An arginine on one of the target's strands made this site distinctive, offering a binder both a positive charge and a backbone open to hydrogen bonding. The target was a DUF4174 domain-containing protein from Sphingobacteriaceae, possibly a single domain of it, and the binder was a helical miniprotein of 67 residues. All structures and binding effects described here came from computation, not measurement.

Target sequence: MKLFHLLIICFSLNVAIYAQNKDNREVILFYPNNKADIASKQLKILSADLAGLSERQIRIIRVVTNSKDFENYSPLKINPNLFTVVLVGKDGGQKFSSNEIITSAKLYDLIDQMPMRKQEMKGKN

Starting binder sequence: DEEDEAVDRKMRMLERLVRRGEFEQMQKMWNKFLDSPESELEELVNRFLEFLQRGGGPEREEFFRQQ

Here is the predicted structure of the unmutated complex.
Amino acid sequence: MKLFHLLIICFSLNVAIYAQNKDNREVILFYPNNKADIASKQLKILSADLAGLSERQIRIIRVVTNSKDFENYSPLKINPNLFTVVLVGKDGGQKFSSNEIITSAKLYDLIDQMPMRKQEMKGKN
Amino acid sequence: DEEDEAVDRKMRMLERLVRRGEFEQMQKMWNKFLDSPESELEELVNRFLEFLQRGGGPEREEFFRQQ
């Protein structure tokens, strides 16, 4: 008799959990100490275009792979001996990773193709 | 510490230029700040982006028009 209402409650709870999105996309620069120069270059490349970063609500985060902070990123399965740039969506999902420097244009193309980004752009129209 | 004070100083300079509508000067100053030490630049870019996102009125619209 009440099984249908229980299923609706369970579905509604799951939808609320998925709705816990962050305000920002994260670009995370992982690197060992001996690769700090490539991470610094990546940071500078992306930071040069404030407008593009702001429009897409991007934060840029550096994580040294021999640091205690790196332990918090184990789900991303980063090779600690390499430079890795990772895009994490507002939903917390890993959307892209590369062991090479990426351009702002490449990053924006990746973001602009995402369903959540397309929805954001409709709201601005 | 001295790094935190440097970031605070640079933020105040950037915010002042944005509030005065001096976006060309703001962009020139930002270009100089790209040469900051990477720990300062990381904090600076994220704080300035947060400032720009919260200031989403005419000031932010003018900034994007000039880019």

That arginine was the target's Arg62. The starting binder's third helix lay along the target strand from Arg59 to Arg62 and the neighbouring helical stretch from Leu43 to Ser54, which the binder's second and fourth helices also touched. Each design added changes to the best design so far and was compared with it.

The first design was p.Gln27Leu + p.Glu50Asp. Gln27, in the second helix, grazed target Ala48, while Glu50, in the third, had no steady contact. For this variant, predicted affinity improved, and both changes were carried forward. Leu27 only brushed target Leu50, but Asp50 formed a salt bridge with target Arg59, which also gained packing from binder Leu49 and a hydrogen bond from binder Gln53. The shorter acid probably positioned that arginine well, although its effect was not isolated.

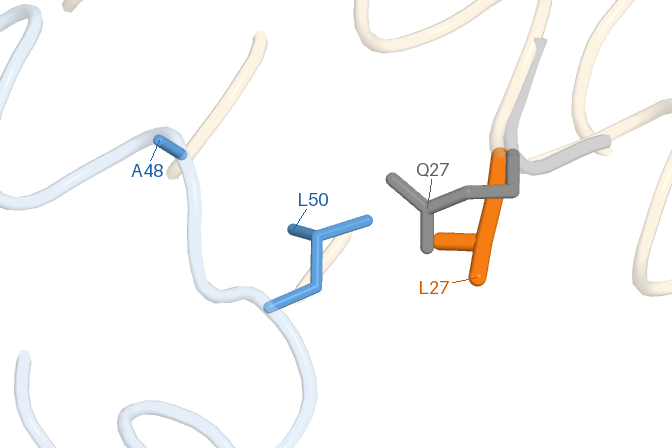
Close-up of p.Gln27Leu by target Ala48 and Leu50, with the old side chain gray, the new one orange and target residues blue. Each close-up shows one of several predicted models, with close polar atoms joined by dashes; the discussion ignores those that don't recur across predictions.

In p.Glu38Gln + p.Glu42Arg, two third-helix acids were replaced. Glu38 packed against target Ser40 and Arg62. Glu42 touched target Ile61 and held Arg62 by a salt bridge and a hydrogen bond to its backbone. With these changes in place, predicted engagement was far worse, and no reliable binding arrangement emerged. Putting a positive charge opposite Arg62 plausibly turned attraction into repulsion.

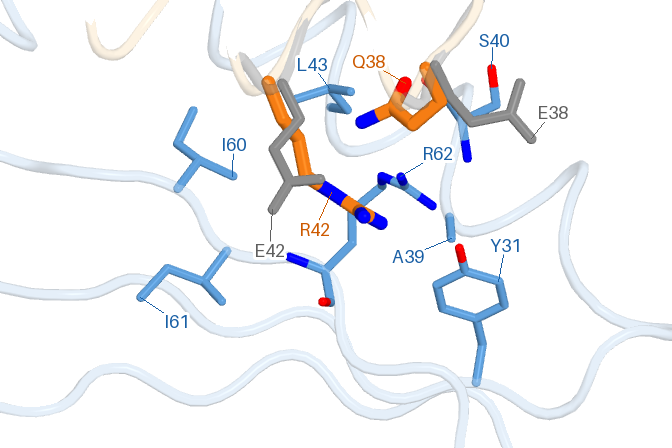
The p.Glu38Gln + p.Glu42Arg variant laid onto the earlier design's pose, by target Ser40, Ile61 and Arg62.

Next came p.Leu27Val + p.Leu41Ile. Leu27 skimmed target Leu50, and Leu41, in the third helix, rested on target Leu43 and Ser47. The variant was modelled as a severely compromised binder. Val27 made no steady contact, Ile41 kept Leu43 but lost Ser47, and packing on both strand arginines diminished. Both replacements branch close to the backbone, which may have suited these helices poorly.

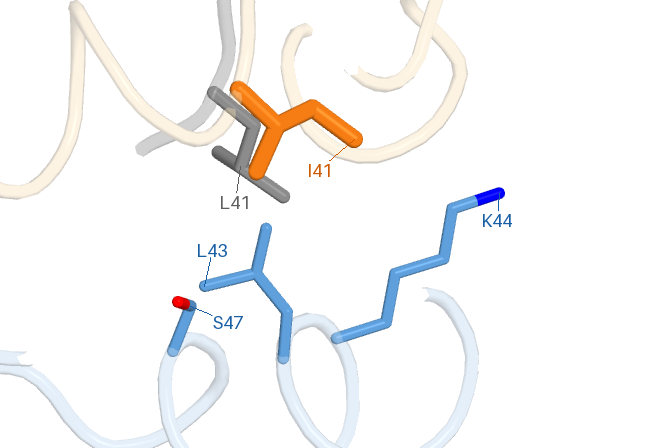
Close-up of p.Leu41Ile with target Leu43, Lys44 and Ser47.

The design p.Asn46Gln + p.Asp50Trp altered residues facing target Arg59. Asn46 packed on it and hydrogen-bonded to the backbone of target Ile60, while Asp50 supplied the salt bridge. Predictions suggested much poorer binding, with no dependable placement. Tryptophan cannot form that bridge, and the longer glutamine may have overshot the backbone.

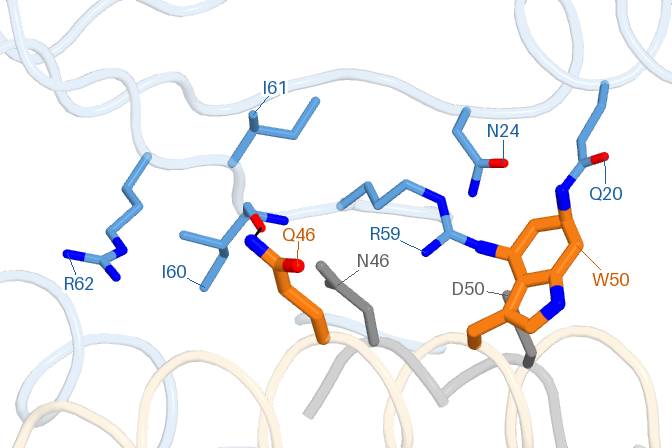
Close-up of p.Asn46Gln + p.Asp50Trp around target Arg59 and Ile60.

With p.Leu27Pro + p.Glu42Trp, the changes fell on the light contact with target Leu50 and the acid holding target Arg62. Computed affinity declined sharply. Pro27 had no steady contact. Trp42 packed against target Leu29, Ala39, Leu43 and Arg62 without the former polar bonds, and binder Leu41 and Val45 left target Ser47. The ring may have pushed the helix aside, while proline could have disrupted the second helix.

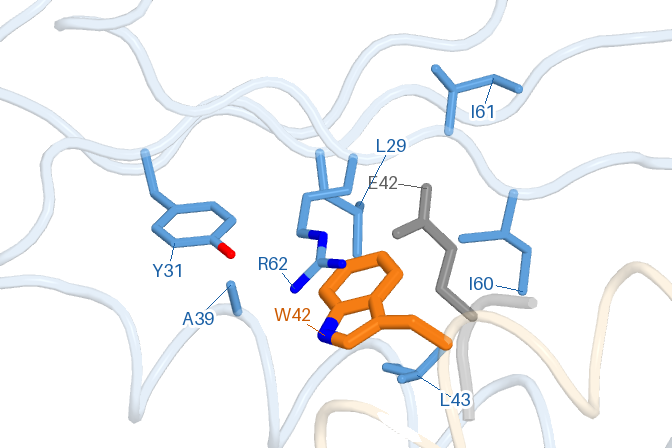
Close-up of p.Glu42Trp among target Leu29, Ala39, Leu43 and Arg62.

The pair p.Leu34Ile + p.Phe64Pro addressed the flanking helices. Leu34, in the second, covered target Ser47 and Ala48, and Phe64, in the fourth, lay on target Ala51. The target was predicted to be engaged far less well. Ile34 retained only Ala48, and Pro64 had no steady contact. These small target residues probably need side chains with enough reach to cover them, and proline may also have distorted its helix.

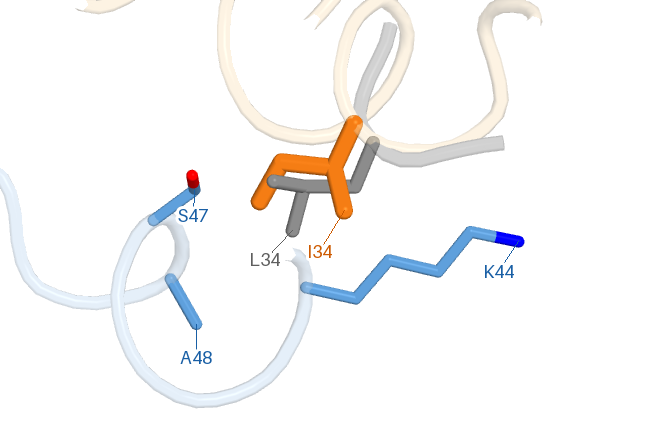
Close-up of p.Leu34Ile beside target Lys44, Ser47 and Ala48.

In p.Glu42Tyr + p.Gln53Leu, the residues replaced were the partner of target Arg62 and a third-helix glutamine hydrogen-bonded to target Arg59. This variant behaved as a much weaker binder in the model. Tyr42 packed on target Leu29, Leu43, Ile60 and Arg62, and Leu53 on target Gln57, but both positions lost their polar bonds. As with tryptophan, binder Leu41 and Val45 came off target Ser47, suggesting that a ring at 42 displaced the helix.

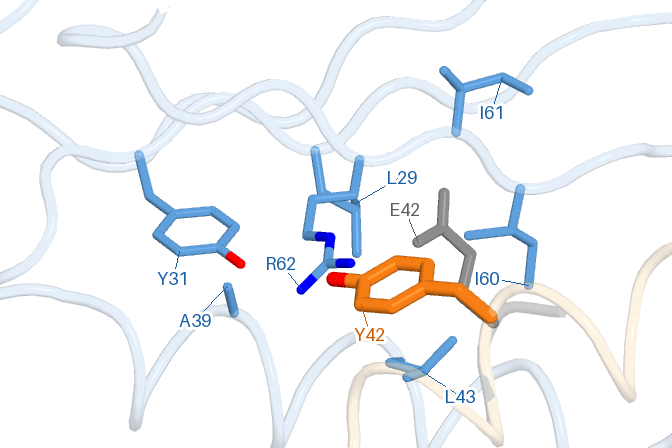
Close-up of p.Glu42Tyr among target Leu29, Leu43, Ile60 and Arg62.

The design p.Leu27Val + p.Asn46Leu changed the residue grazing target Leu50 and the asparagine bonded to the backbone of target Ile60. Modelling pointed to far poorer binding and gave no trustworthy pose. Leucine resembles asparagine in size but cannot hydrogen-bond through its side chain, so it may have left the strand edge unsatisfied. Val27 could also have contributed.

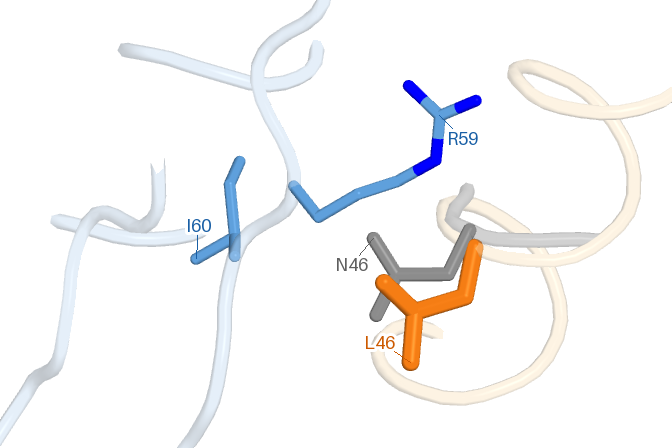
Close-up of p.Asn46Leu by target Arg59 and Ile60, with the variant laid onto the earlier design's pose.

For p.Glu38Lys + p.Val45Ala, the original contacts were Glu38 on target Ser40 and Arg62, and Val45, midway along the third helix, on target Ser47. Predicted affinity fell steeply, and the binder could not be placed with confidence. Lysine would bring positive charge near target Lys44 and Arg62, while alanine would remove central packing. Either could account for the loss.

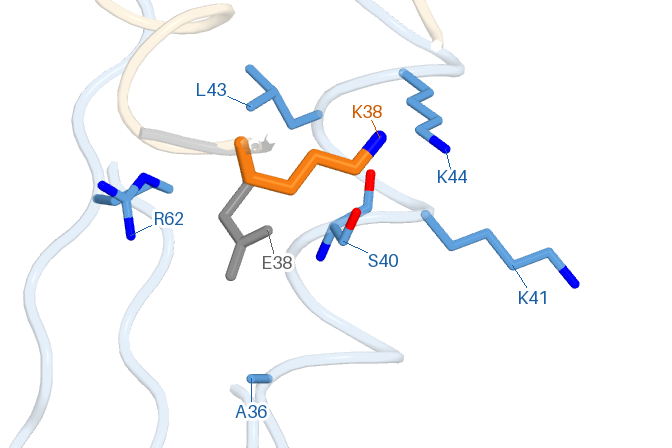
Close-up of p.Glu38Lys near target Ser40, Lys44 and Arg62, with the variant laid onto the earlier design's pose.

The changes p.Glu42Asn + p.Leu49Pro replaced the acid paired with target Arg62 and a third-helix leucine packed on target Leu53, Ser54 and Arg59. With both in place, computed engagement was much worse. Asn42 hydrogen-bonded to target Arg62 and the Ile60 backbone but made no salt bridge. Pro49 touched target Leu50, Leu53 and Ser54, while binder Gln53 lost its bond to Arg59. The missing charge and a proline within the helix probably outweighed the new contacts.

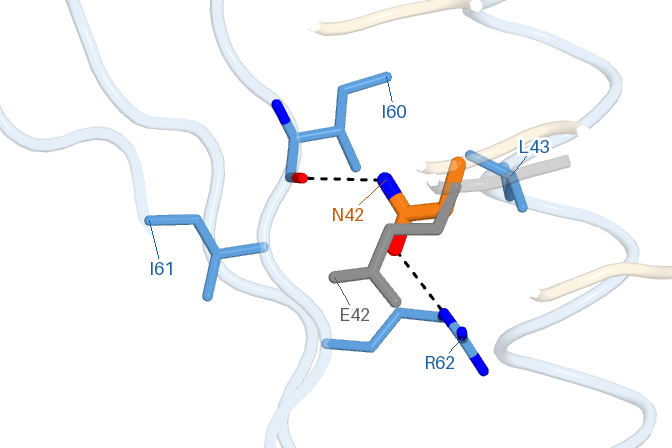
Close-up of p.Glu42Asn with target Leu43, Ile60 and Arg62.

In p.Leu34Gln + p.Phe64Met, the changes fell on the leucine covering target Ser47 and Ala48 and the ring on target Ala51. The variant was predicted to be a badly compromised binder. Gln34 hydrogen-bonded to Ser47 but gave up Ala48, and binder Leu41 lost Ser47, while Met64 still reached Ala51. An exposed hydrogen bond may have been a poor exchange for nonpolar cover.

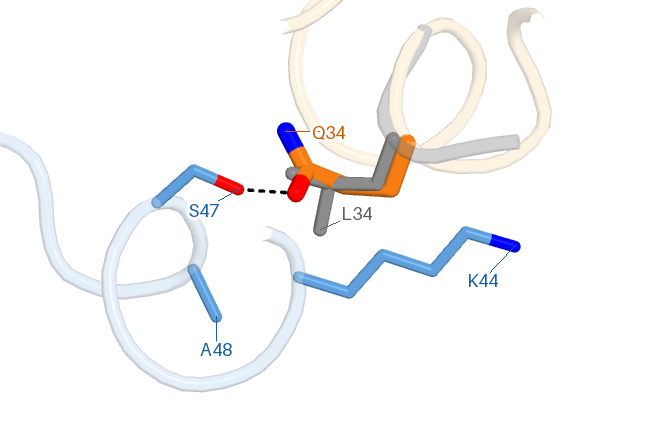
Close-up of p.Leu34Gln beside target Lys44, Ser47 and Ala48.

The design p.Glu38Ala + p.Arg60Val changed the glutamate against target Ser40 and Arg62, along with a fourth-helix arginine lacking steady contacts. Calculations suggested better binding, and both changes were carried forward. Ala38 only grazed target Ser40, Leu43 and Arg62, and Val60 made no steady contact, so the contacts did not explain the gain. Alanine may have stabilized the helix or eased crowding, and removing an arginine may have reduced repulsion from this basic site.

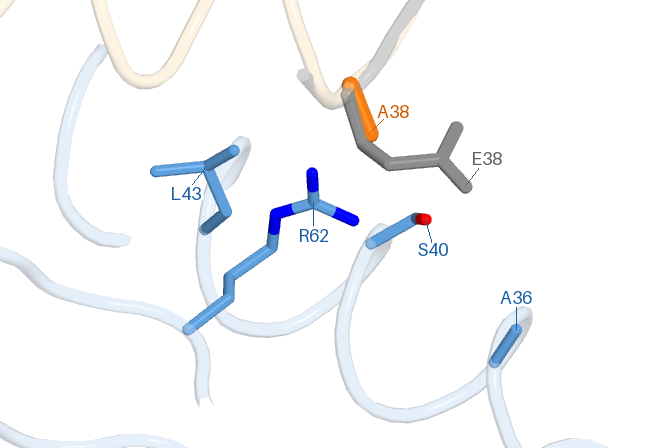
Close-up of p.Glu38Ala near target Ser40, Leu43 and Arg62.

Then came p.Met26Trp + p.Gln53Leu. Met26, in the second helix, brushed target Leu50, and Gln53 hydrogen-bonded to target Arg59. Modelled affinity declined greatly. Trp26 packed on Leu50, as did binder Val45, but Leu53 merely skimmed Arg59. Both designs containing Leu53 fared poorly, consistent with a need for the hydrogen bond, though each carried another change.

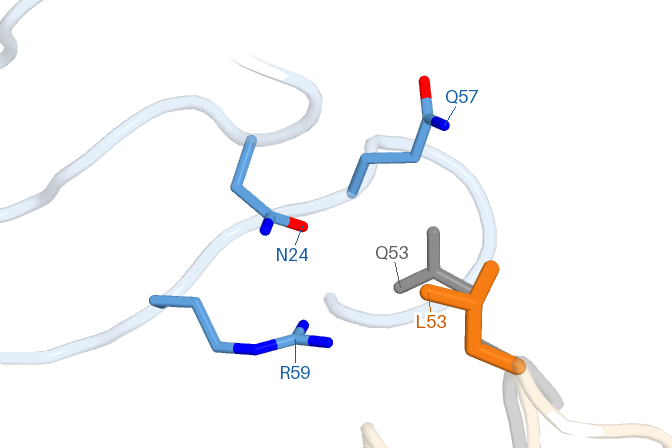
Close-up of p.Gln53Leu with target Asn24, Gln57 and Arg59.

In p.Ser39Glu + p.Val45Leu, both in the third helix, Ser39 had grazed target Arg62 and Val45 had packed on target Ser47. Predicted engagement was about equal to that of the best design so far, and neither change was kept. Glu39 remained marginal. Leu45 added target Leu53 and Ile60, while binder Leu41 lost target Lys44, so gains and losses may have cancelled.

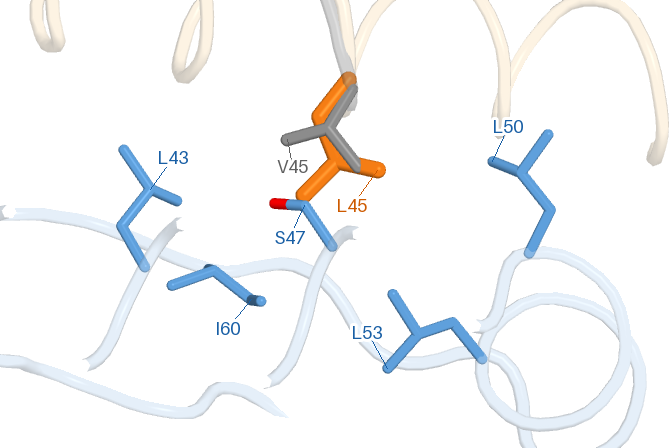
Close-up of p.Val45Leu among target Ser47, Leu53 and Ile60.

The pair p.Ala38Asp + p.Leu49Tyr replaced the alanine lightly touching target Ser40, Leu43 and Arg62, and the leucine on target Leu53, Ser54 and Arg59. The variant was computed to be a far weaker binder, without a credible pose. Tyrosine may have been too bulky between the target's helix and strand, although the aspartate could share responsibility.

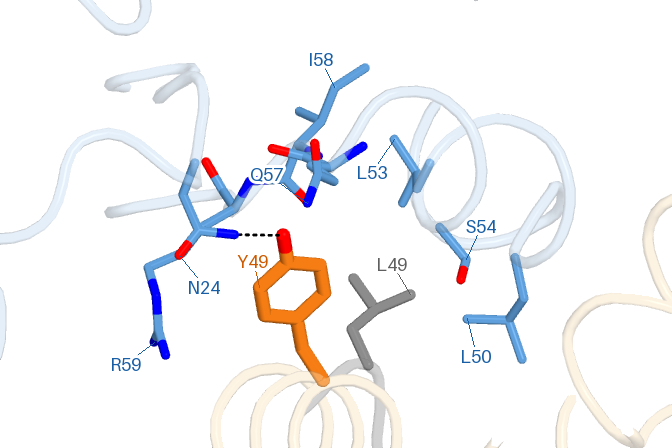
Close-up of p.Leu49Tyr among target Leu53, Ser54 and Arg59.

With p.Ser39Thr + p.Val45Ile, the changes again involved the serine near target Arg62 and the valine on target Ser47. Predictions indicated much poorer binding. Thr39 packed on Arg62 and Ile45 added target Ile60, but binder Leu49 and Gln53 both lost target Arg59. Since leucine at 45 had been tolerated, the shape of isoleucine, or the threonine, may have shifted the helix away from that arginine.

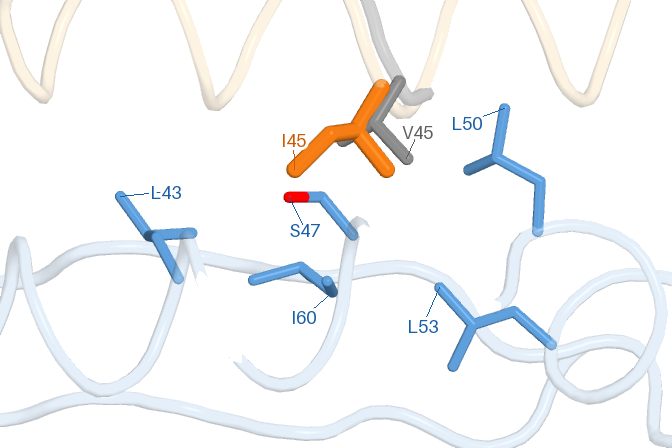
Close-up of p.Val45Ile with target Leu43, Ser47 and Ile60.

The design p.Phe33Tyr + p.Ser39Glu combined a second-helix position without steady contacts and the serine grazing target Arg62. Predicted affinity held roughly steady, and neither change was kept. Tyr33 stayed clear of the target, and Glu39 again formed no salt bridge. An acid merely close to the arginine apparently added little.

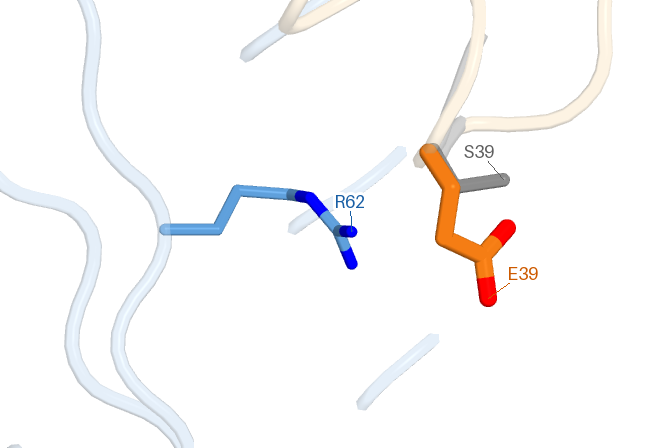
Close-up of p.Ser39Glu beside target Arg62.

In p.Asn46Asp + p.Phe64Ile, Asn46 had touched target Arg59 and bonded to the Ile60 backbone, while Phe64 had covered target Ala51. The modelled target was engaged far less well. Asp46 gained a salt bridge to Arg59 but lost the backbone bond, and binder Glu42, Val45 and Leu49 shed packing contacts. Ile64 still touched Ala51. Aspartate cannot donate a hydrogen bond as asparagine does, which may have loosened the helix from the strand.

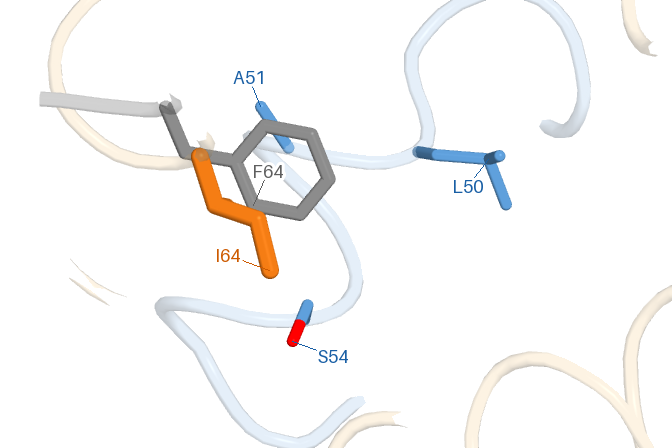
Close-up of p.Phe64Ile with target Leu50, Ala51 and Ser54.

The best design overall was p.Gln27Leu + p.Glu38Ala + p.Glu50Asp + p.Arg60Val. It was predicted to bind far better than the start, with a confidently modelled interface that also included a salt bridge from binder Asp35 to target Lys44.

Final binder sequence: DEEDEAVDRKMRMLERLVRRGEFEQMLKMWNKFLDSPASELEELVNRFLDFLQRGGGPEVEEFFRQQ

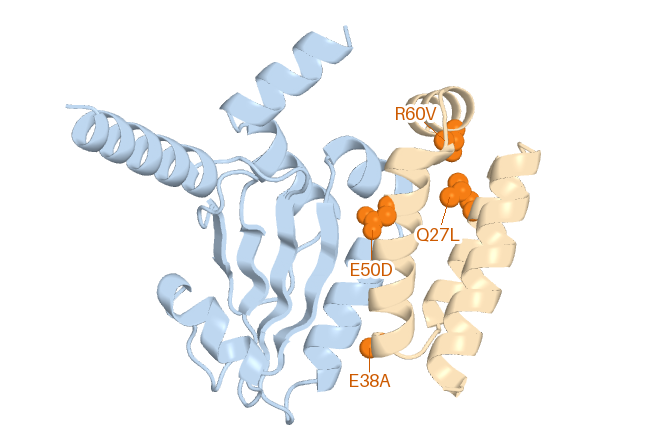
The final complex, with the target pale blue, the binder pale orange and side chains differing from the start as orange spheres.

Because changes came in pairs, preferences at single positions remained inferences. Along the target's strand, the predictions favored precisely placed polar binder residues: Glu42 for Arg62, Asn46 for the Ile60 backbone, and Asp50 and Gln53 for Arg59. Against the target's helical surface, they favored nonpolar cover from binder Leu34, Leu41, Leu49 and Phe64, with valine or leucine at 45. Binder Trp30 and Phe48, both on target Leu50, were never varied. Alanine suited binder position 38, while 33 and 39 tolerated tyrosine and glutamate, respectively. The predictions argued against positive charge near target Arg62, rings at binder positions 42, 49 or 50, prolines within helices, isoleucine in place of the interface leucines, and trading the polar bonds along the strand for extra packing.